Side-chain preferences of a nanobody modelled against a bacterial glycogen-binding domain protein

The target is a bacterial AMP-activated protein kinase glycogen-binding domain-containing protein, or possibly one domain of it, with the sequence: MSATAVKRKRVKFELNADEDNTVYVAGSFNDWNPKKNKLKFKDGIFATSVLLPRGRYEYKFVVNDTWCVDPDCEEWAPNEMGSLNSIKTVE

The starting binder is a nanobody (VHH) of 116 residues: QLQLVESGGGLVQAGGSMRLSCAASGSFNVFIEGWHRQAPGKQRELVAAISRKRTMYDDSVKGRFTISRDNTKNTVYLQMNSLKVEDTAVYYCARGKDFTGPLDYWGQGTQVTVSS

Residues are numbered sequentially along each chain, not by an antibody scheme. The site on the target combines strand residues (L15, K60, T66 to C68, W76, P78 and G82 to L84) with loop residues (V69, P71 to E74 and M81). It offers hydrophobic side chains, accessible backbone groups and an acidic stretch at D72 and E74. All structures and effects described here come from structure prediction, and no binding has been measured.

In the starting complex, F31 of the binder's CDR1 lies against target L15, C68, V69 and P71, and its neighbour I32 meets V69, W76 and L84. CDR2 runs along target P71, D72, E74 and W76, with a salt bridge from binder R52 to D72. In CDR3, K97 forms a backbone hydrogen bond with target V69, and D98 forms a salt bridge with target K60. Each design below mutates the binder of the best design so far and is compared with it.

The first design combines R54H in CDR2 with L103S in CDR3, and the predicted effect is neutral. Histidine stays against target E74 and W76 but lacks the arginine's hydrogen bond to the E74 backbone. Serine hardly reaches target T66, where the leucine rested, while binder K97 gains contact with that residue. Neither original side chain appears essential, although opposing effects could cancel. The starting design is retained.

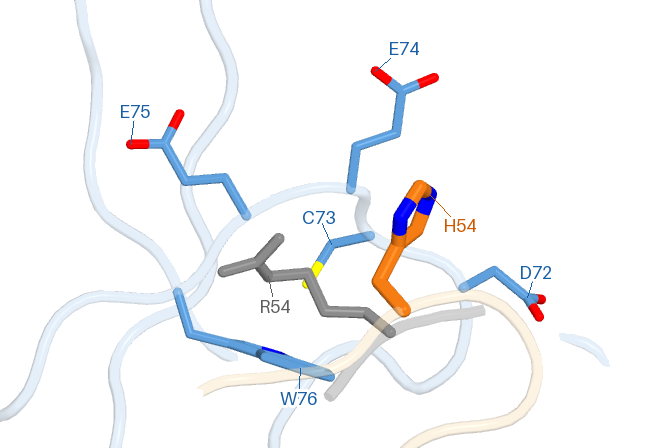
Close-up of R54H beside target D72 to W76, with the old side chain in gray, the new one in orange and the target residues in blue. Throughout, dashed lines are the polar contacts of just the one model drawn; the text counts only contacts that most of the models share.

F99H, in CDR3, is computed to be strongly unfavorable and is set aside. The phenylalanine only grazes target G82, yet with the more polar histidine the binder can no longer be placed confidently on the target. So slight a contact does not explain the result. One possibility is that F99 supports the conformation of its own loop.

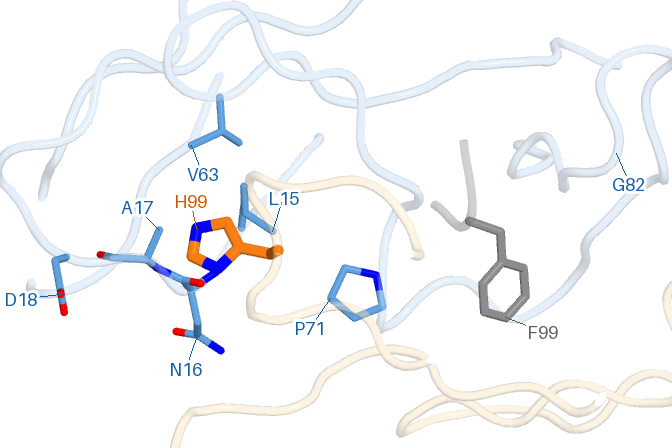
F99H laid onto the earlier design's pose, with target residues including L15, V63, P71 and G82.

With F31N in CDR1, the design is inferior by the score. Where phenylalanine spans target L15, C68, V69 and P71, asparagine reaches only P71. Elsewhere, binder D98 loses contact with target C68, and binder T100 meets target G82 and S83. A small polar amide is probably a poor cover for this hydrophobic patch, and F31 stays.

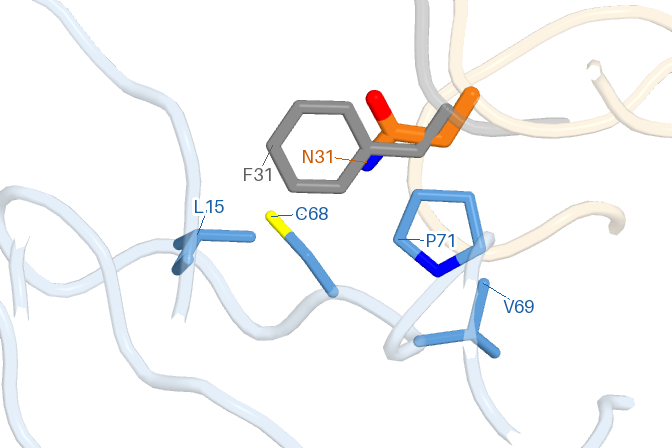
F31N with target L15, C68, V69 and P71.

The CDR2 pair S51T and R54F is computed to be favorable. Threonine preserves the serine's hydrogen bond to the backbone of target P71 and, with its extra methyl group, rests on P71, whereas serine rested on W76. Phenylalanine gives up the hydrogen bond to the target E74 backbone but keeps contact with E74 and W76 and extends to L84. Binder I32 loses contact with target W76. Improved nonpolar packing may account for the gain, but it cannot be assigned to either mutation alone. Both are carried forward.

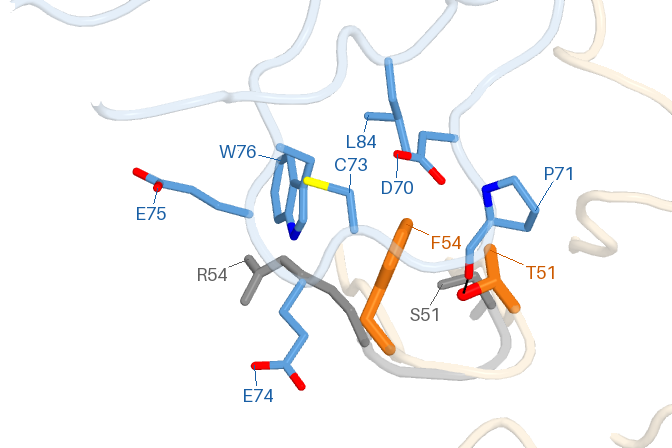
S51T and R54F with target residues including P71, E74, W76 and L84.

For K97Y together with T100Y, both in CDR3, the predicted effect is negative. Y97 reproduces the lysine's contacts with target T66 and C68 and its backbone hydrogen bond with V69. Y100 adds target G82 and S83 to the threonine's contact with M81, while binder F54 exchanges target W76 for D72. The broader footprint at position 100 does not translate into a better design, and the contacts do not reveal which tyrosine is responsible. Neither is kept.

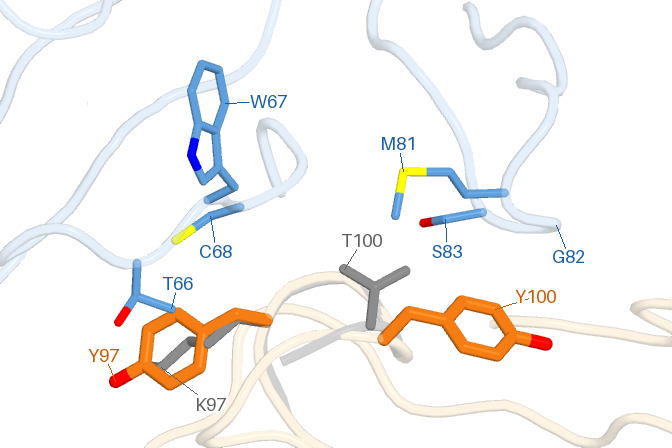
K97Y and T100Y with target T66 to C68 and M81 to S83.

F31K gives a design that is far inferior by the score. No reliable binding arrangement is predicted, so the lysine's contacts cannot be described. Placing a charge where the ring covered target L15, C68, V69 and P71 is plausibly costly, since those side chains offer nothing to compensate it. The phenylalanine is retained.

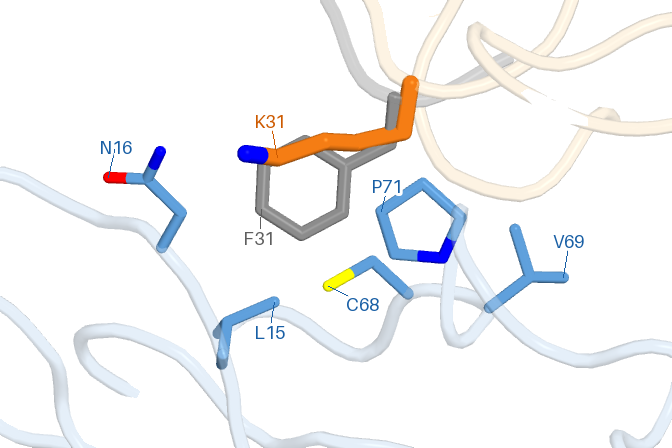
F31K with target L15, N16, C68, V69 and P71.

The predicted effect of T51F is strongly negative, and the position of the binder again becomes uncertain. Threonine sits against target P71 and hydrogen bonds to its backbone. Phenylalanine has no hydroxyl and is much larger, so it probably cannot be accommodated this close to the target loop. T51 remains.

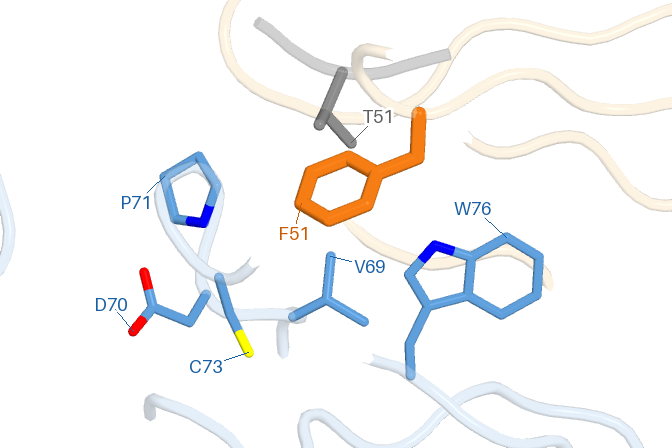
T51F with target V69, D70, P71, C73 and W76.

L103E, in CDR3, is superior by the score and becomes part of the best design so far. Leucine simply lies against target T66, whereas glutamate maintains that contact and adds a hydrogen bond to it. Threonine has both a methyl and a hydroxyl group, so a partner with an aliphatic stem and a hydrogen-bond acceptor at its tip may suit it better than a purely nonpolar one.

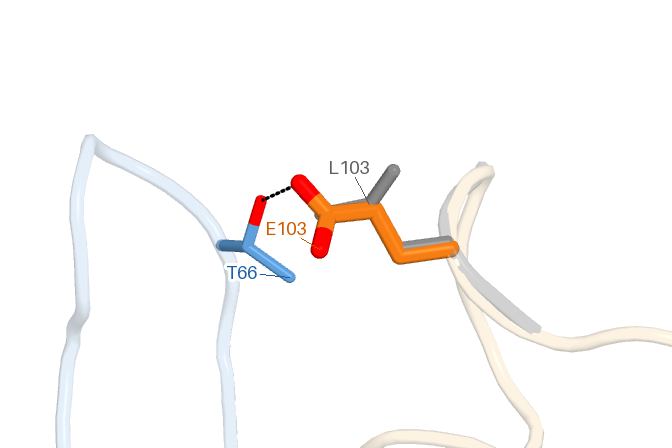
L103E with target T66.

At the same position, E103N is computed to be unfavorable. Asparagine also touches target T66 and hydrogen bonds to it, and binder F54 gains contact with target C73, so no lost interaction explains the decline. A hydrogen bond by itself is apparently insufficient. The charge or longer reach of glutamate may matter, and E103 is kept.

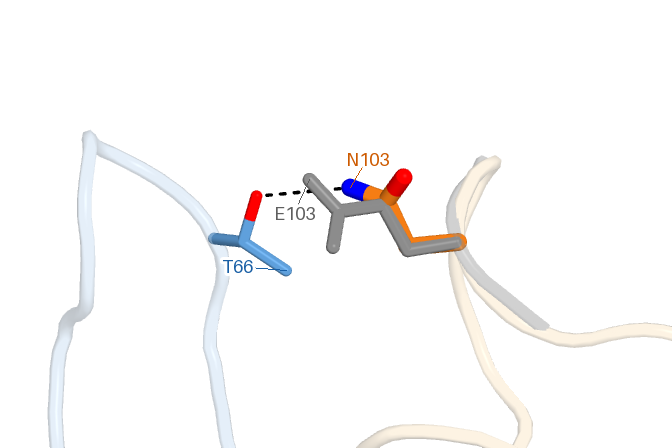
E103N with target T66.

Combining K53Y in CDR2 with K97V in CDR3 has a large negative predicted effect. Tyrosine still lies against target D72 but brings no positive charge to that acidic residue. Valine preserves the backbone hydrogen bond with target V69 and the contact with C68, yet falls short of T66. In addition, binder E103 loses its hydrogen bond to T66 and binder R52 its packing against D72, while binder F54 gains target C73. Both loops are disturbed, so either mutation could be responsible, and both are dropped.

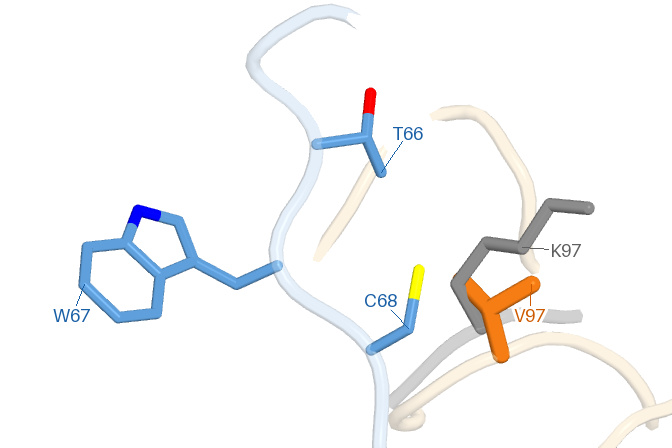
K97V with target T66, W67 and C68.

The design carrying F31K and F54Q is inferior by the score and is not carried forward. K31 touches target C68 and P71 and hydrogen bonds to the N16 backbone, but gives up L15 and V69. Q54 touches target E74 and hydrogen bonds to its backbone, while losing W76 and L84. Target T66 also loses its contact with binder K97 and its hydrogen bond with binder E103. The result is consistent with the earlier polar replacements of F31, although the contacts do not establish why this pair fares less badly than F31K alone.

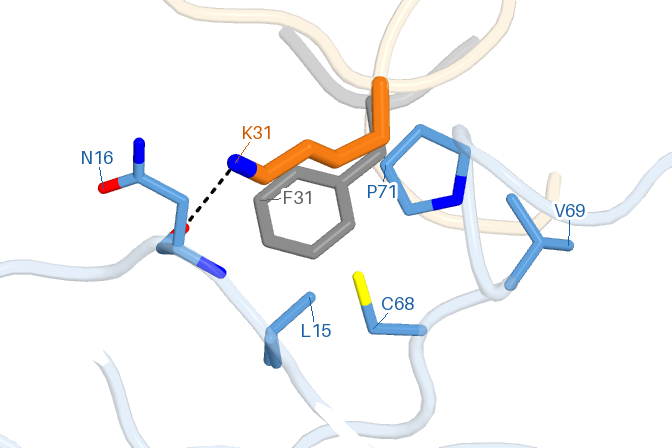
F31K in the double mutant, with target L15, N16, C68, V69 and P71.

M56Y, in CDR2, is computed to be roughly neutral. Methionine lies across target W76 and L84, while tyrosine lies across P78 and L84. One hydrophobic contact seems to be traded for another of similar value, and the best design so far is unchanged.

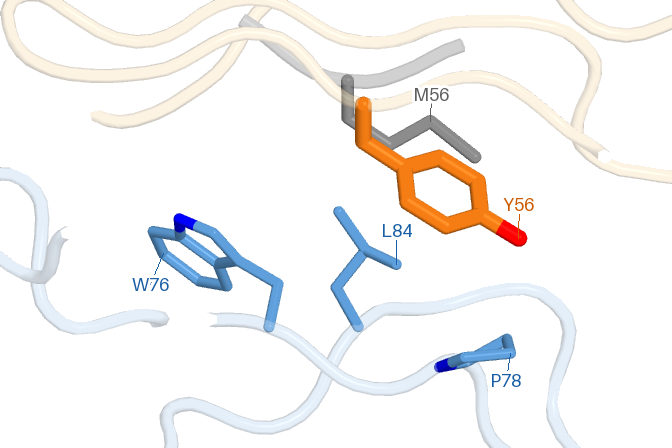
M56Y with target W76, P78 and L84.

For M56W, the predicted effect is positive. The indole reaches target W76, P78 and L84 together, covering a surface that methionine and tyrosine each cover only in part. Nearby, binder F54 gains contact with target D72 and C73, and binder R52 loses its packing against D72. Fuller coverage of the hydrophobic surface is the likeliest reason for the improvement, and W56 is adopted.

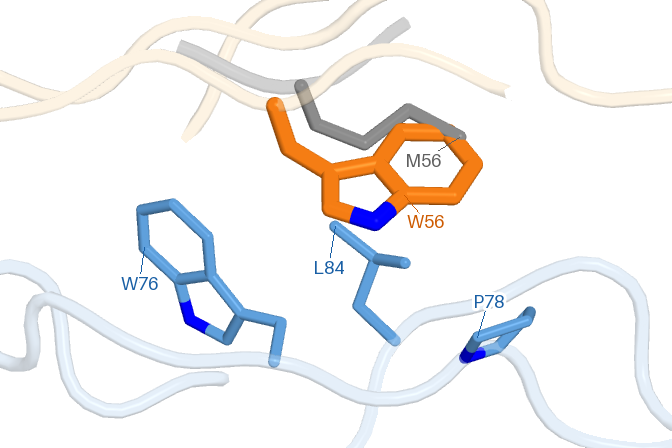
M56W with target W76, P78 and L84.

K53R is about equivalent by the score, so the lysine stays. Both side chains rest against target D72. Each is long and positively charged, and the guanidinium group appears to offer no advantage beside this acidic residue.

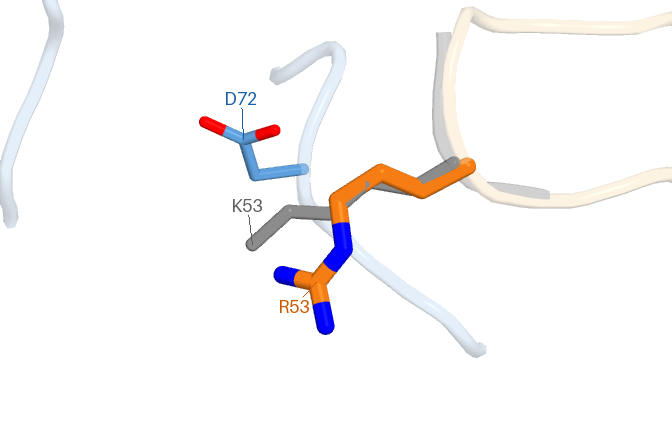
K53R with target D72.

T51W is computed to be highly unfavorable and is discarded. In the best design so far, threonine touches target P71 and W76 and hydrogen bonds to the P71 backbone; with tryptophan, no dependable model of the complex emerges. This mirrors T51F and suggests a confined position, although these mutations do not separate added bulk from loss of the hydroxyl.

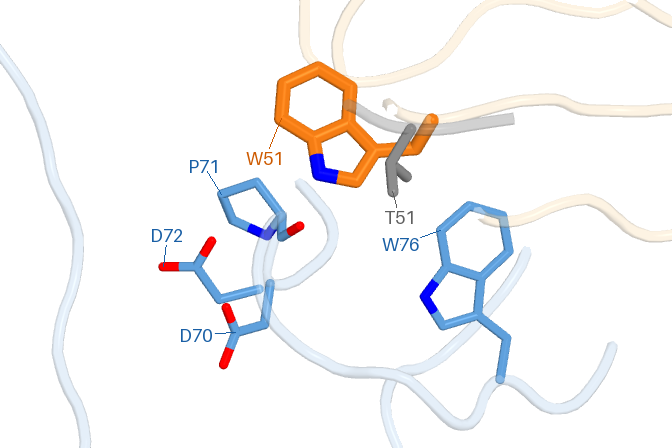
T51W with target D70, P71, D72 and W76.

With W56K, the design is far inferior by the score. Lysine remains against target W76 and hydrogen bonds to its backbone, but loses P78 and L84. Binder T100 gains contact with target S83. The new interactions apparently cannot replace a broad ring on a nonpolar surface, and W56 is retained.

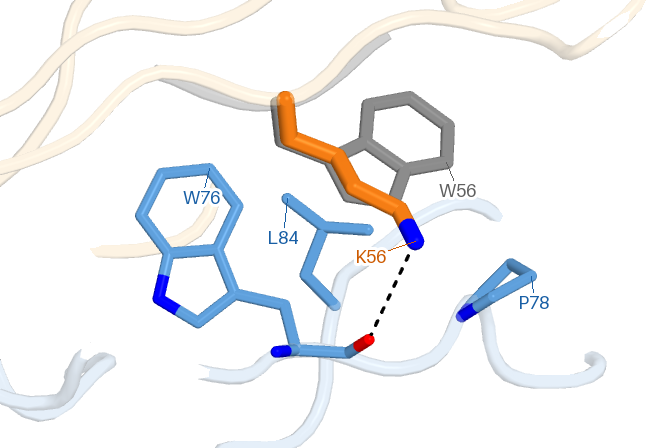
W56K with target W76, P78 and L84.

F54N has essentially no predicted effect. Asparagine gives up the ring's packing against target D72, C73 and E74 and instead hydrogen bonds to the E74 backbone. The two ways of engaging this loop seem comparable here. That tolerance hints that S51T contributed to the earlier paired gain, though it does not prove it. F54 stays in place.

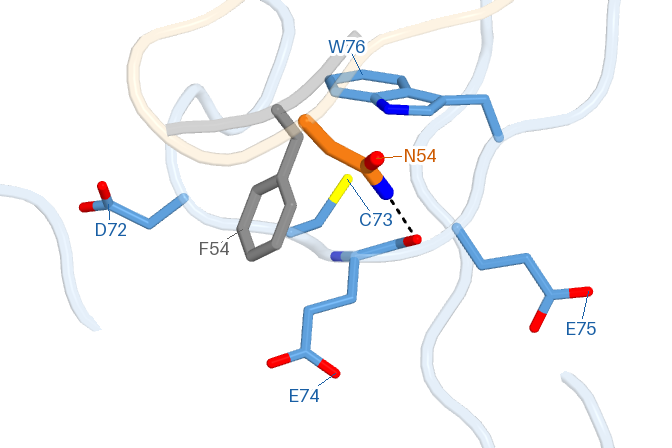
F54N with target D72 to W76.

F31M is computed to be about neutral and is not adopted. Methionine keeps contact with target C68 and P71 but not with L15 or V69. Lysine touches C68 and P71 too in the inferior double mutant, which suggests that hydrophobic character matters more at this position than reaching the whole patch.

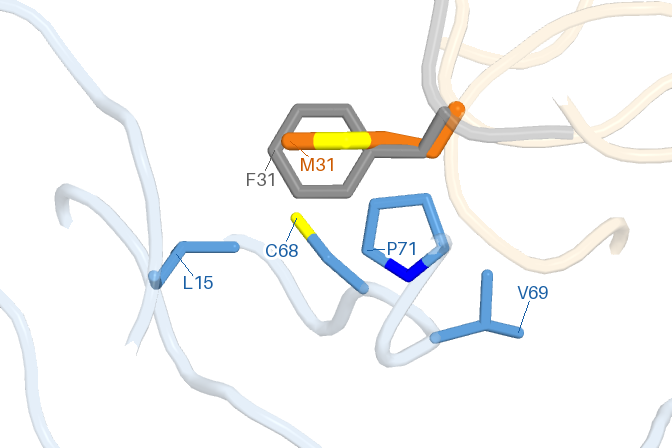
F31M with target L15, C68, V69 and P71.

The best design overall carries S51T, R54F, M56W and L103E. It is far superior to the starting design by the score, and its interface is predicted with confidence.

Its sequence is: QLQLVESGGGLVQAGGSMRLSCAASGSFNVFIEGWHRQAPGKQRELVAAITRKFTWYDDSVKGRFTISRDNTKNTVYLQMNSLKVEDTAVYYCARGKDFTGPEDYWGQGTQVTVSS

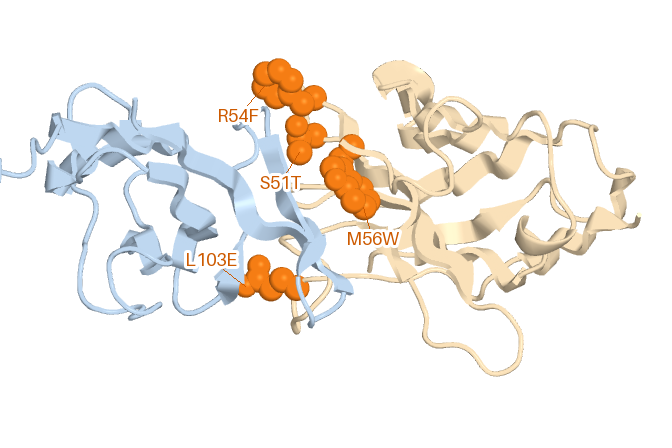
The whole final complex, with the target in pale blue, the binder in pale orange and the side chains that differ from the start as orange spheres.

Taken together, the predictions favor a binder that covers two hydrophobic areas of this target. Binder position 31 faces target L15, C68, V69 and P71 and does best with phenylalanine or methionine. Binder position 56 faces target W76, P78 and L84, where tryptophan is the best residue tried. At position 51, the predictions favor a small hydroxyl-bearing residue, such as threonine, that can hydrogen bond to the target P71 backbone. At position 103, they favor glutamate against target T66 over leucine or asparagine.

The preferred model also retains the salt bridges from binder R52 to target D72 and from binder D98 to target K60, along with the backbone hydrogen bond from binder K97 to target V69, although none is tested in isolation. Binder position 53 accepts lysine or arginine, and position 54 accepts either aromatic packing or a hydrogen bond to the target backbone. The changes predicted to weaken binding are asparagine or lysine at 31, large aromatic residues at 51, lysine at 56 and histidine at 99. Replacing K97 also calls for caution, though that evidence comes only from paired mutations.